Student: The target is the DNA polymerase III beta sliding clamp central domain-containing protein from Streptosporangiaceae: MTTQTTATRPGEITLTMTGRELRHFLGAVLPHAGTDPGFPPLTMVTLDAADGHLHALATDRYTLGITRHPLPEPTPGQLTVTVPAAALRAVTRQIAPRADVRLTLTGEGLTIEQLSDPHLTYRLPASTEHPFLPDWRPWLAQRARLAPDPVLTGPRGVALNPAYLARFRAATRDGLPLELRPAGKALFVTCGTHFLGVLMPMDLSQARAATPDPLTGWLPAVPAAVATLGRVAC

The starting design is an 82-residue minibinder: LRDYTDQEVKELEEEYEQTKVAIKAAKKYKKAAKKEIKKGKGGIDPPLHMKAQKNYIKFLKQKKKDLKELLKEIYAQRRKNA

Backbone model:
Amino acid sequence: MTTQTTATRPGEITLTMTGRELRHFLGAVLPHAGTDPGFPPLTMVTLDAADGHLHALATDRYTLGITRHPLPEPTPGQLTVTVPAAALRAVTRQIAPRADVRLTLTGEGLTIEQLSDPHLTYRLPASTEHPFLPDWRPWLAQRARLAPDPVLTGPRGVALNPAYLARFRAATRDGLPLELRPAGKALFVTCGTHFLGVLMPMDLSQARAATPDPLTGWLPAVPAAVATLGRVAC
Amino acid sequence: LRDYTDQEVKELEEEYEQTKVAIKAAKKYKKAAKKEIKKGKGGIDPPLHMKAQKNYIKFLKQKKKDLKELLKEIYAQRRKNA
């Protein structure tokens, strides 16, 4: 895929992608955005142009997703705005996958243009509300480097809410796997170099103390000869 | 201070009232979130979540104050120009 940029003014970032690429880019993070109007900062997507990429970030504080798309030219400094996730969901449903689209990001918000028949323009004003995670880069660096908490390293493995795990399905592209890395009490999820997420596992320590390991009933009994060899003082 | 139209003043008054409603909703949300954190259901970063809620309420209170001050100035200007 070829990305074409037209940078015309300071503080303005422009790039071109296909509608399918836009759907993958936004689709990777939109499942993570909260929907409760009682706390709007969690219902936003942060758009962040820096470090040669456009980043999108969303979280409802139980899962988090960050995706990035390369910019064709180096970015001077950093541009960060937030837009409502609901508006981005609506636009992604309208954009034709095979169309060329142009994204224009300024301090005023995001403009998405479908450049083929029909030509469509969607203007998404920046939110003025305080973002939930304004300094995501230092937050990430601190958290991703934590040693795994013992709750994640027990013999029965990691327990997950399947609905939260399912949110990460949209991050995959071209058959790339999800890689799950424990750090602190969380699982850090990567997919290629374009996606990073965070998933909080379930803490089943009390329930596990009270119940047998469910795997046991699926396994054959240990043969007597193996059990005898395992006893040193025989 | 520029001249505001009657429609613009009406919109500012509505935004002021909506901000008051949002403060009440945000305080209710914060109480519910605090109970979840005490139950061990705090999510990725409970201290950050509590800080973000406090910051959001602070933002709304500042917005309310700014709207009140702007409306006060507009009403004062209209009395002088009547």

How does it sit?

Tutor: All structures and outcomes here are computed predictions, with nothing measured experimentally. The binder's loop sets I44 among target R61, Y62, L64, W139, V198 and M200, with D45 beside target R143. Its two helices gather around target F39, and the second also covers target F132.

Student: Does the loop edit D45S raise binding?

Tutor: It doesn't; predicted binding falls. Serine keeps the hydrogen bond to target W139 but loses the salt bridge to target R143, suggesting that the negative charge matters. Binder L48 also leaves target F132.

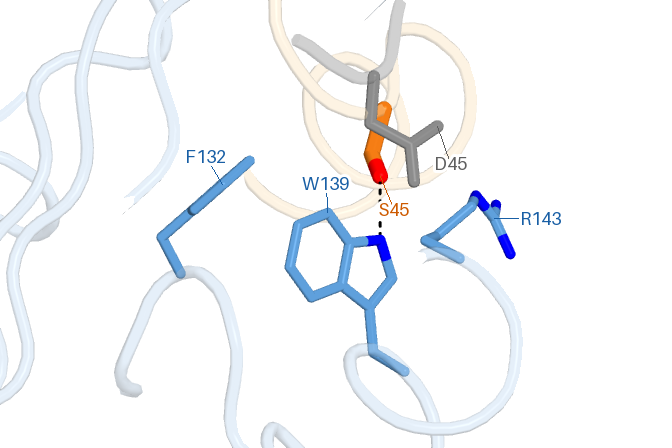
D45S near target F132, W139 and R143, with the old side chain gray, the new one orange and target residues blue. Dashes in these pictures mark polar contacts in a single prediction; the description keeps to bonds found in a majority of the models.

Student: If the parent sequence acquires Y29V and Y56F, which way does binding move?

Tutor: Sharply downward, the prediction says. Binder Y29 lies against target D36, G38 and F39, and binder Y56 against target F39, P40, P41 and E129. The mutant cannot be placed reliably, and neither edit can be blamed alone.

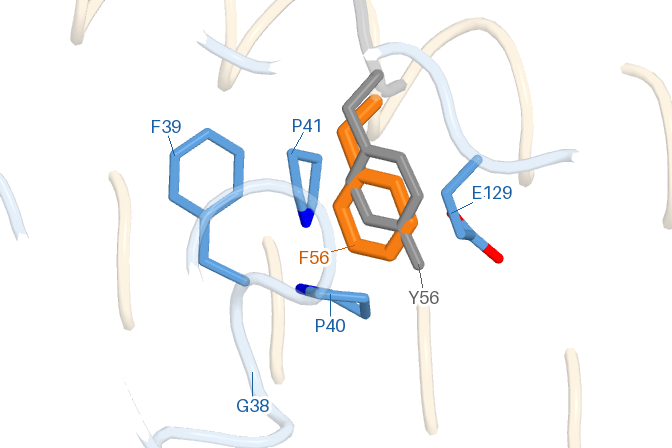
Y56F near target F39, P40, P41 and E129.

Student: Would you expect D45N with F59I to help engagement?

Tutor: No, they are expected to hinder it greatly, and no dependable pose emerges. Binder F59 only grazes target T128 and E129. Asparagine, like serine, lacks the charge to pair with target R143, which plausibly contributes.

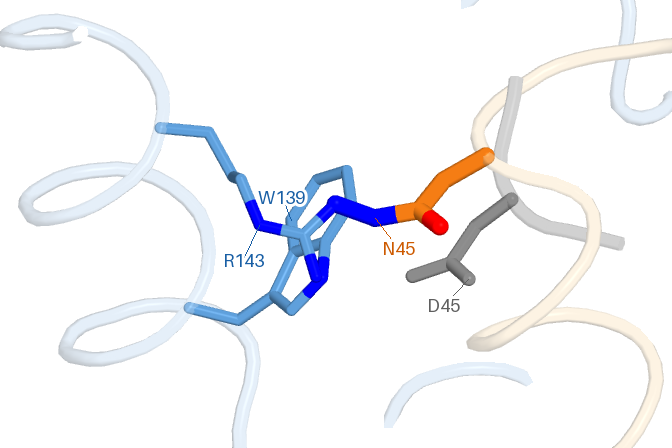
D45N near target W139 and R143.

Student: Do I44L and H49E improve recognition?

Tutor: Yes, predicted recognition improves, and this mutant becomes the parent sequence. Leucine keeps the backbone hydrogen bond to target R61 and trades target L64 for T63. On the second helix, glutamate forms a salt bridge with target R61 but gives up histidine's contact with target F39. Either edit could be responsible.

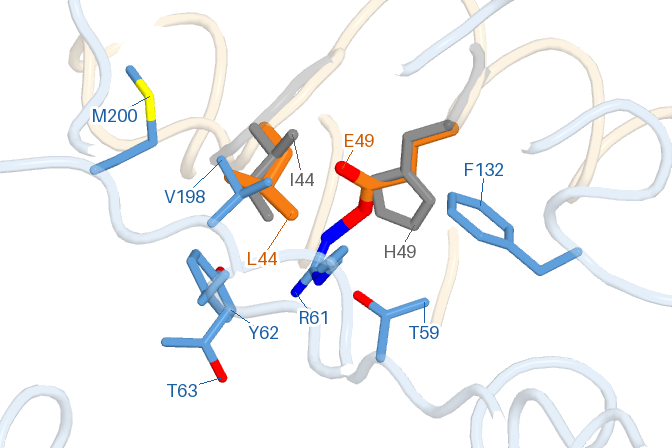
I44L and H49E near target R61, Y62, T63 and F132.

Student: What is the net effect of L44F with Q53I?

Tutor: A net gain in predicted binding, so both carry forward. Phenylalanine reaches target L64, leaves M200 and adds a backbone hydrogen bond to target R143. Isoleucine, like glutamine, rests on target F39. An aromatic ring may fill the largely hydrophobic pocket better, and a nonpolar neighbor may suit F39, but the credit is unresolved.

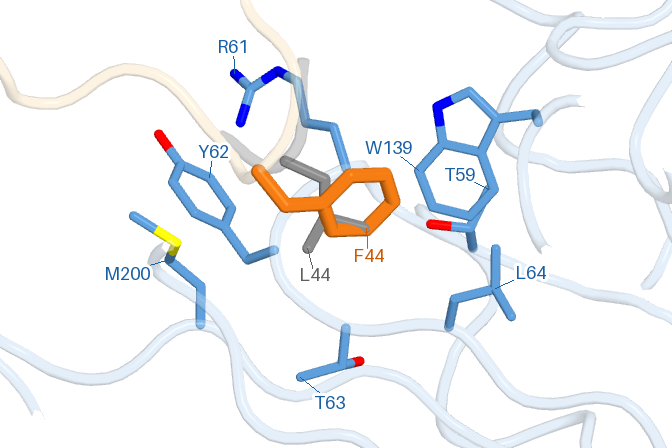
L44F among target R61, Y62, L64, W139 and M200.

Student: Is binding lost with K41V and D45Y?

Tutor: Yes, modelled binding declines steeply, leaving the placement uncertain. Binder K41 bonds to target Y62 through its backbone, which valine could in principle still do. Tyrosine cannot replace the salt bridge to target R143, making it the likelier culprit.

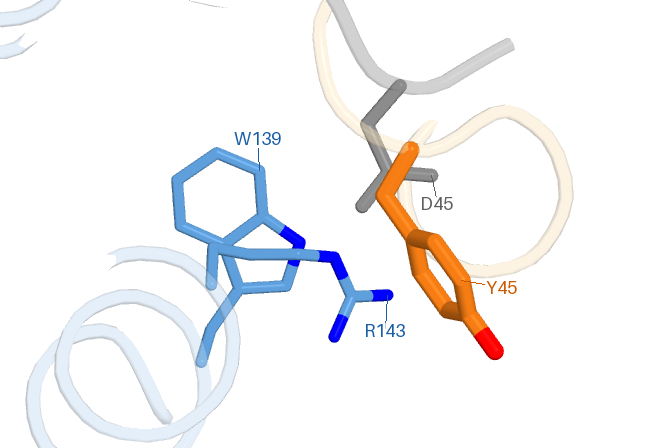
D45Y near target W139 and R143.

Student: Tell me whether E49D with Y56I raises binding.

Tutor: It doesn't; computed binding drops heavily, with no trustworthy pose. Aspartate has less reach than glutamate toward target R61, and isoleucine lacks tyrosine's broad face for target F39, P40 and P41. Either may hurt.

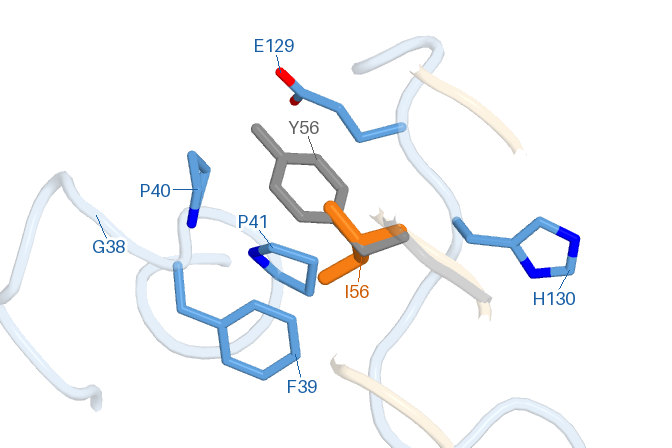
Y56I, laid onto the parent's pose, near target F39, P40, P41 and E129.

Student: Suppose the parent sequence acquires K41W and D45Y. Where does binding go?

Tutor: Far downward in the prediction, and the binder shifts. W41 meets target L204 and A207 instead of Y62, while Y45 abandons target W139 and R143 for a patch around P201. Binder F44 loses its backbone bond to target R61. The new contacts apparently cannot repay those losses.

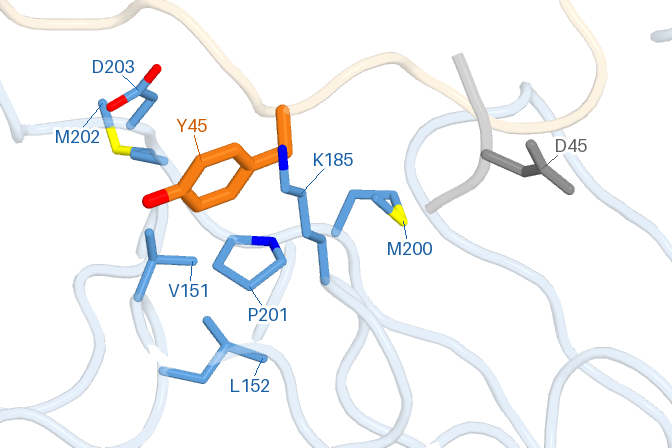
D45Y, with the old binder laid onto the new pose, near target V151, K185, P201, M202 and D203.

Student: Should A26H with F44K help the binder engage?

Tutor: No, predicted engagement suffers badly, and no convincing arrangement appears. Binder A26 only brushes target G38, whereas F44 sits among target Y62, L64 and W139. Burying a charge there is probably costly, though the bulkier histidine could also interfere.

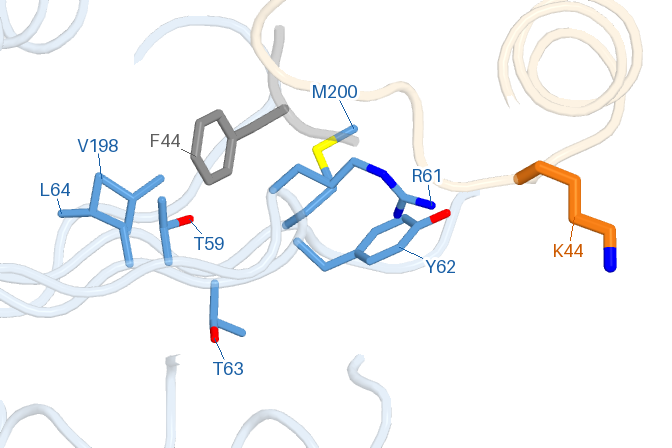
F44K, laid onto the parent's pose, near target R61, Y62, L64 and V198.

Student: Does E49H confer better recognition?

Tutor: Yes, modelled recognition improves, and histidine returns to the parent sequence. It exchanges the salt bridge with target R61 for a hydrogen bond and adds packing against target F39 and F132. Binder G42 also regains its backbone bond to R61. Touching both aromatics seems worth more than the charge pair, hinting that I44L drove the earlier gain.

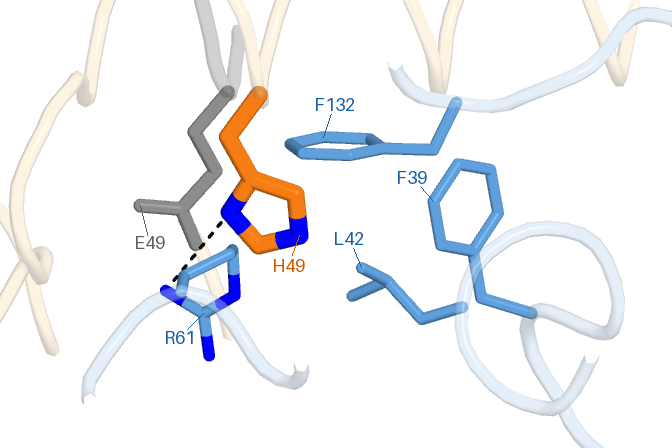
E49H near target F39, L42, R61 and F132.

Student: What is the net effect of L48W, on the second helix?

Tutor: A net loss in predicted binding. Leucine leans on target F132; tryptophan instead touches target T59, L133, P134 and W139. The larger ring reaches more residues, but leaving F132 may cost more than they return.

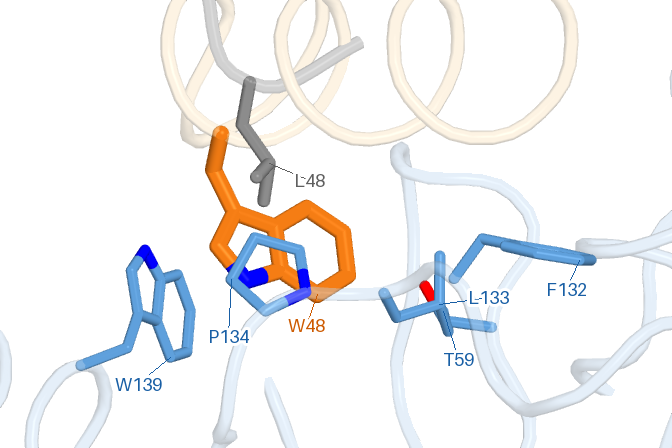
L48W near target T59, F132, L133, P134 and W139.

Student: Is binding lost with E36P and H49R?

Tutor: Yes, predicted binding falls severely, without a settled pose. Proline removes the salt bridge from binder E36 to target R61 and may distort the first helix. Arginine replaces histidine's snug ring with a positive charge that R61 could repel.

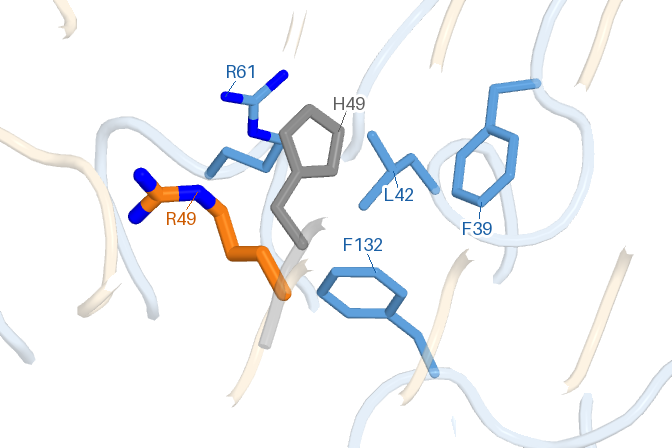
H49R near target F39, R61 and F132.

Student: Do E36K and F59N raise binding?

Tutor: They don't; computed binding is about flat, so the parent sequence stays. Lysine loses the salt bridge to target R61 and just skims Y62, while asparagine lets go of target T128 and E129. Both old contacts look dispensable, so losing that bridge probably doesn't explain the previous mutant.

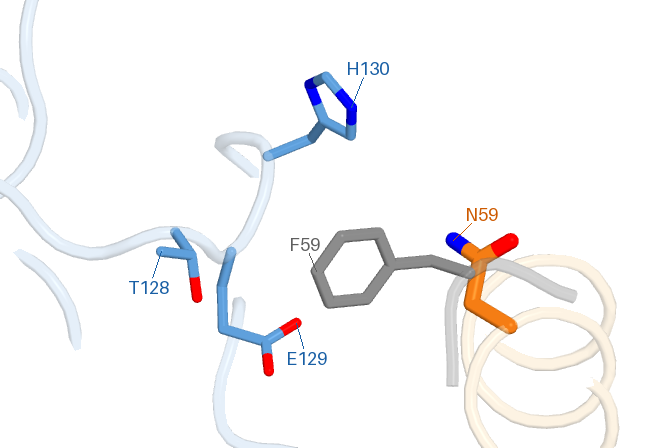
F59N near target T128, E129 and H130.

Student: With E36W and G43Y, which direction would binding move?

Tutor: Steeply downward, as modelled. Both new rings contact target R61, and tyrosine also presses on target Y62, which glycine hardly reaches. However, binder K41, G42 and H49 lose their hydrogen bonds to that pair. The added bulk may unseat the loop.

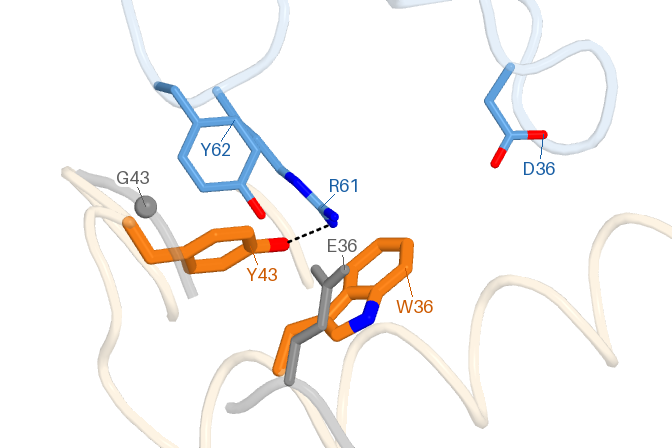
G43Y and E36W near target D36, R61 and Y62.

Student: Would you expect F44I with L48W to help?

Tutor: No, they are predicted to hinder engagement. Isoleucine keeps the pocket contacts, but tryptophan again swaps target F132 for the patch around P134, and binder H49 and A52 lose F132 too. L48W is unfavorable alone, so this says little about F44I.

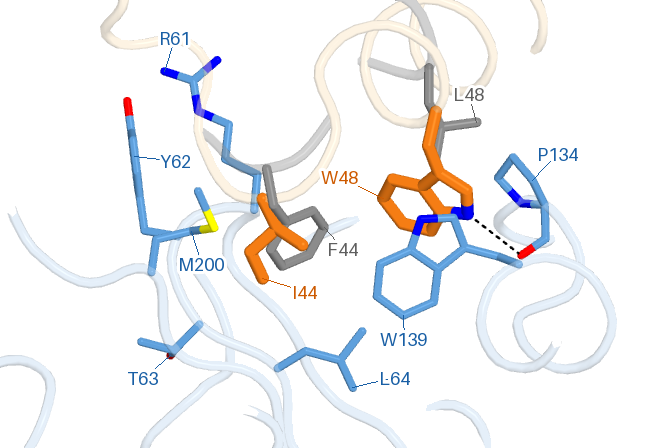
F44I and L48W near target R61, Y62, P134 and W139.

Student: Does A52E improve recognition?

Tutor: No, predicted recognition worsens. This second-helix alanine fits against target F39 and F132, while glutamate keeps only F132. A longer, charged side chain probably suits that aromatic surface poorly.

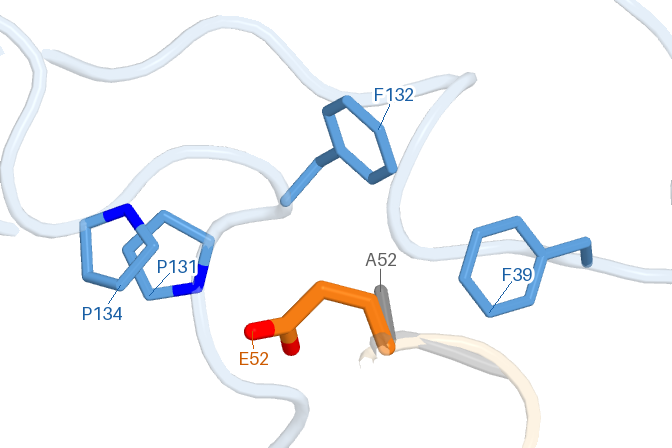
A52E near target F39 and F132.

Student: Which design ranks highest overall?

Tutor: The one differing from the start by I44F and Q53I, predicted to bind far better and with a confident interface: LRDYTDQEVKELEEEYEQTKVAIKAAKKYKKAAKKEIKKGKGGFDPPLHMKAIKNYIKFLKQKKKDLKELLKEIYAQRRKNA

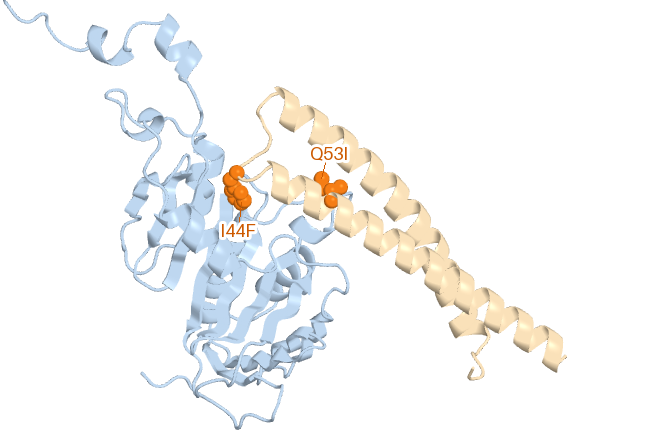
The final complex, with the target pale blue, the binder pale orange and side chains that differ from the start as orange spheres.

Student: What does this target want from a binder?

Tutor: In the binder's loop, the predictions favor a hydrophobic residue at 44, phenylalanine in the best design, with its backbone bonded to target R61, and aspartate at 45 facing target R143. On the helices, they favor leucine at 48, histidine at 49 and a small alanine at 52 against the target's F39 and F132 surface. Binder Y29, I53 and Y56 complete the packing around F39, though their evidence comes from paired edits. Binder positions 36 and 59 appear more tolerant.

The predictions argue against removing the charge at 45, tryptophan at 48 and glutamate at 52. Less directly, they discourage charge at 44, arginine at 49, proline in the first helix and bulk that crowds the loop against target R61 and Y62.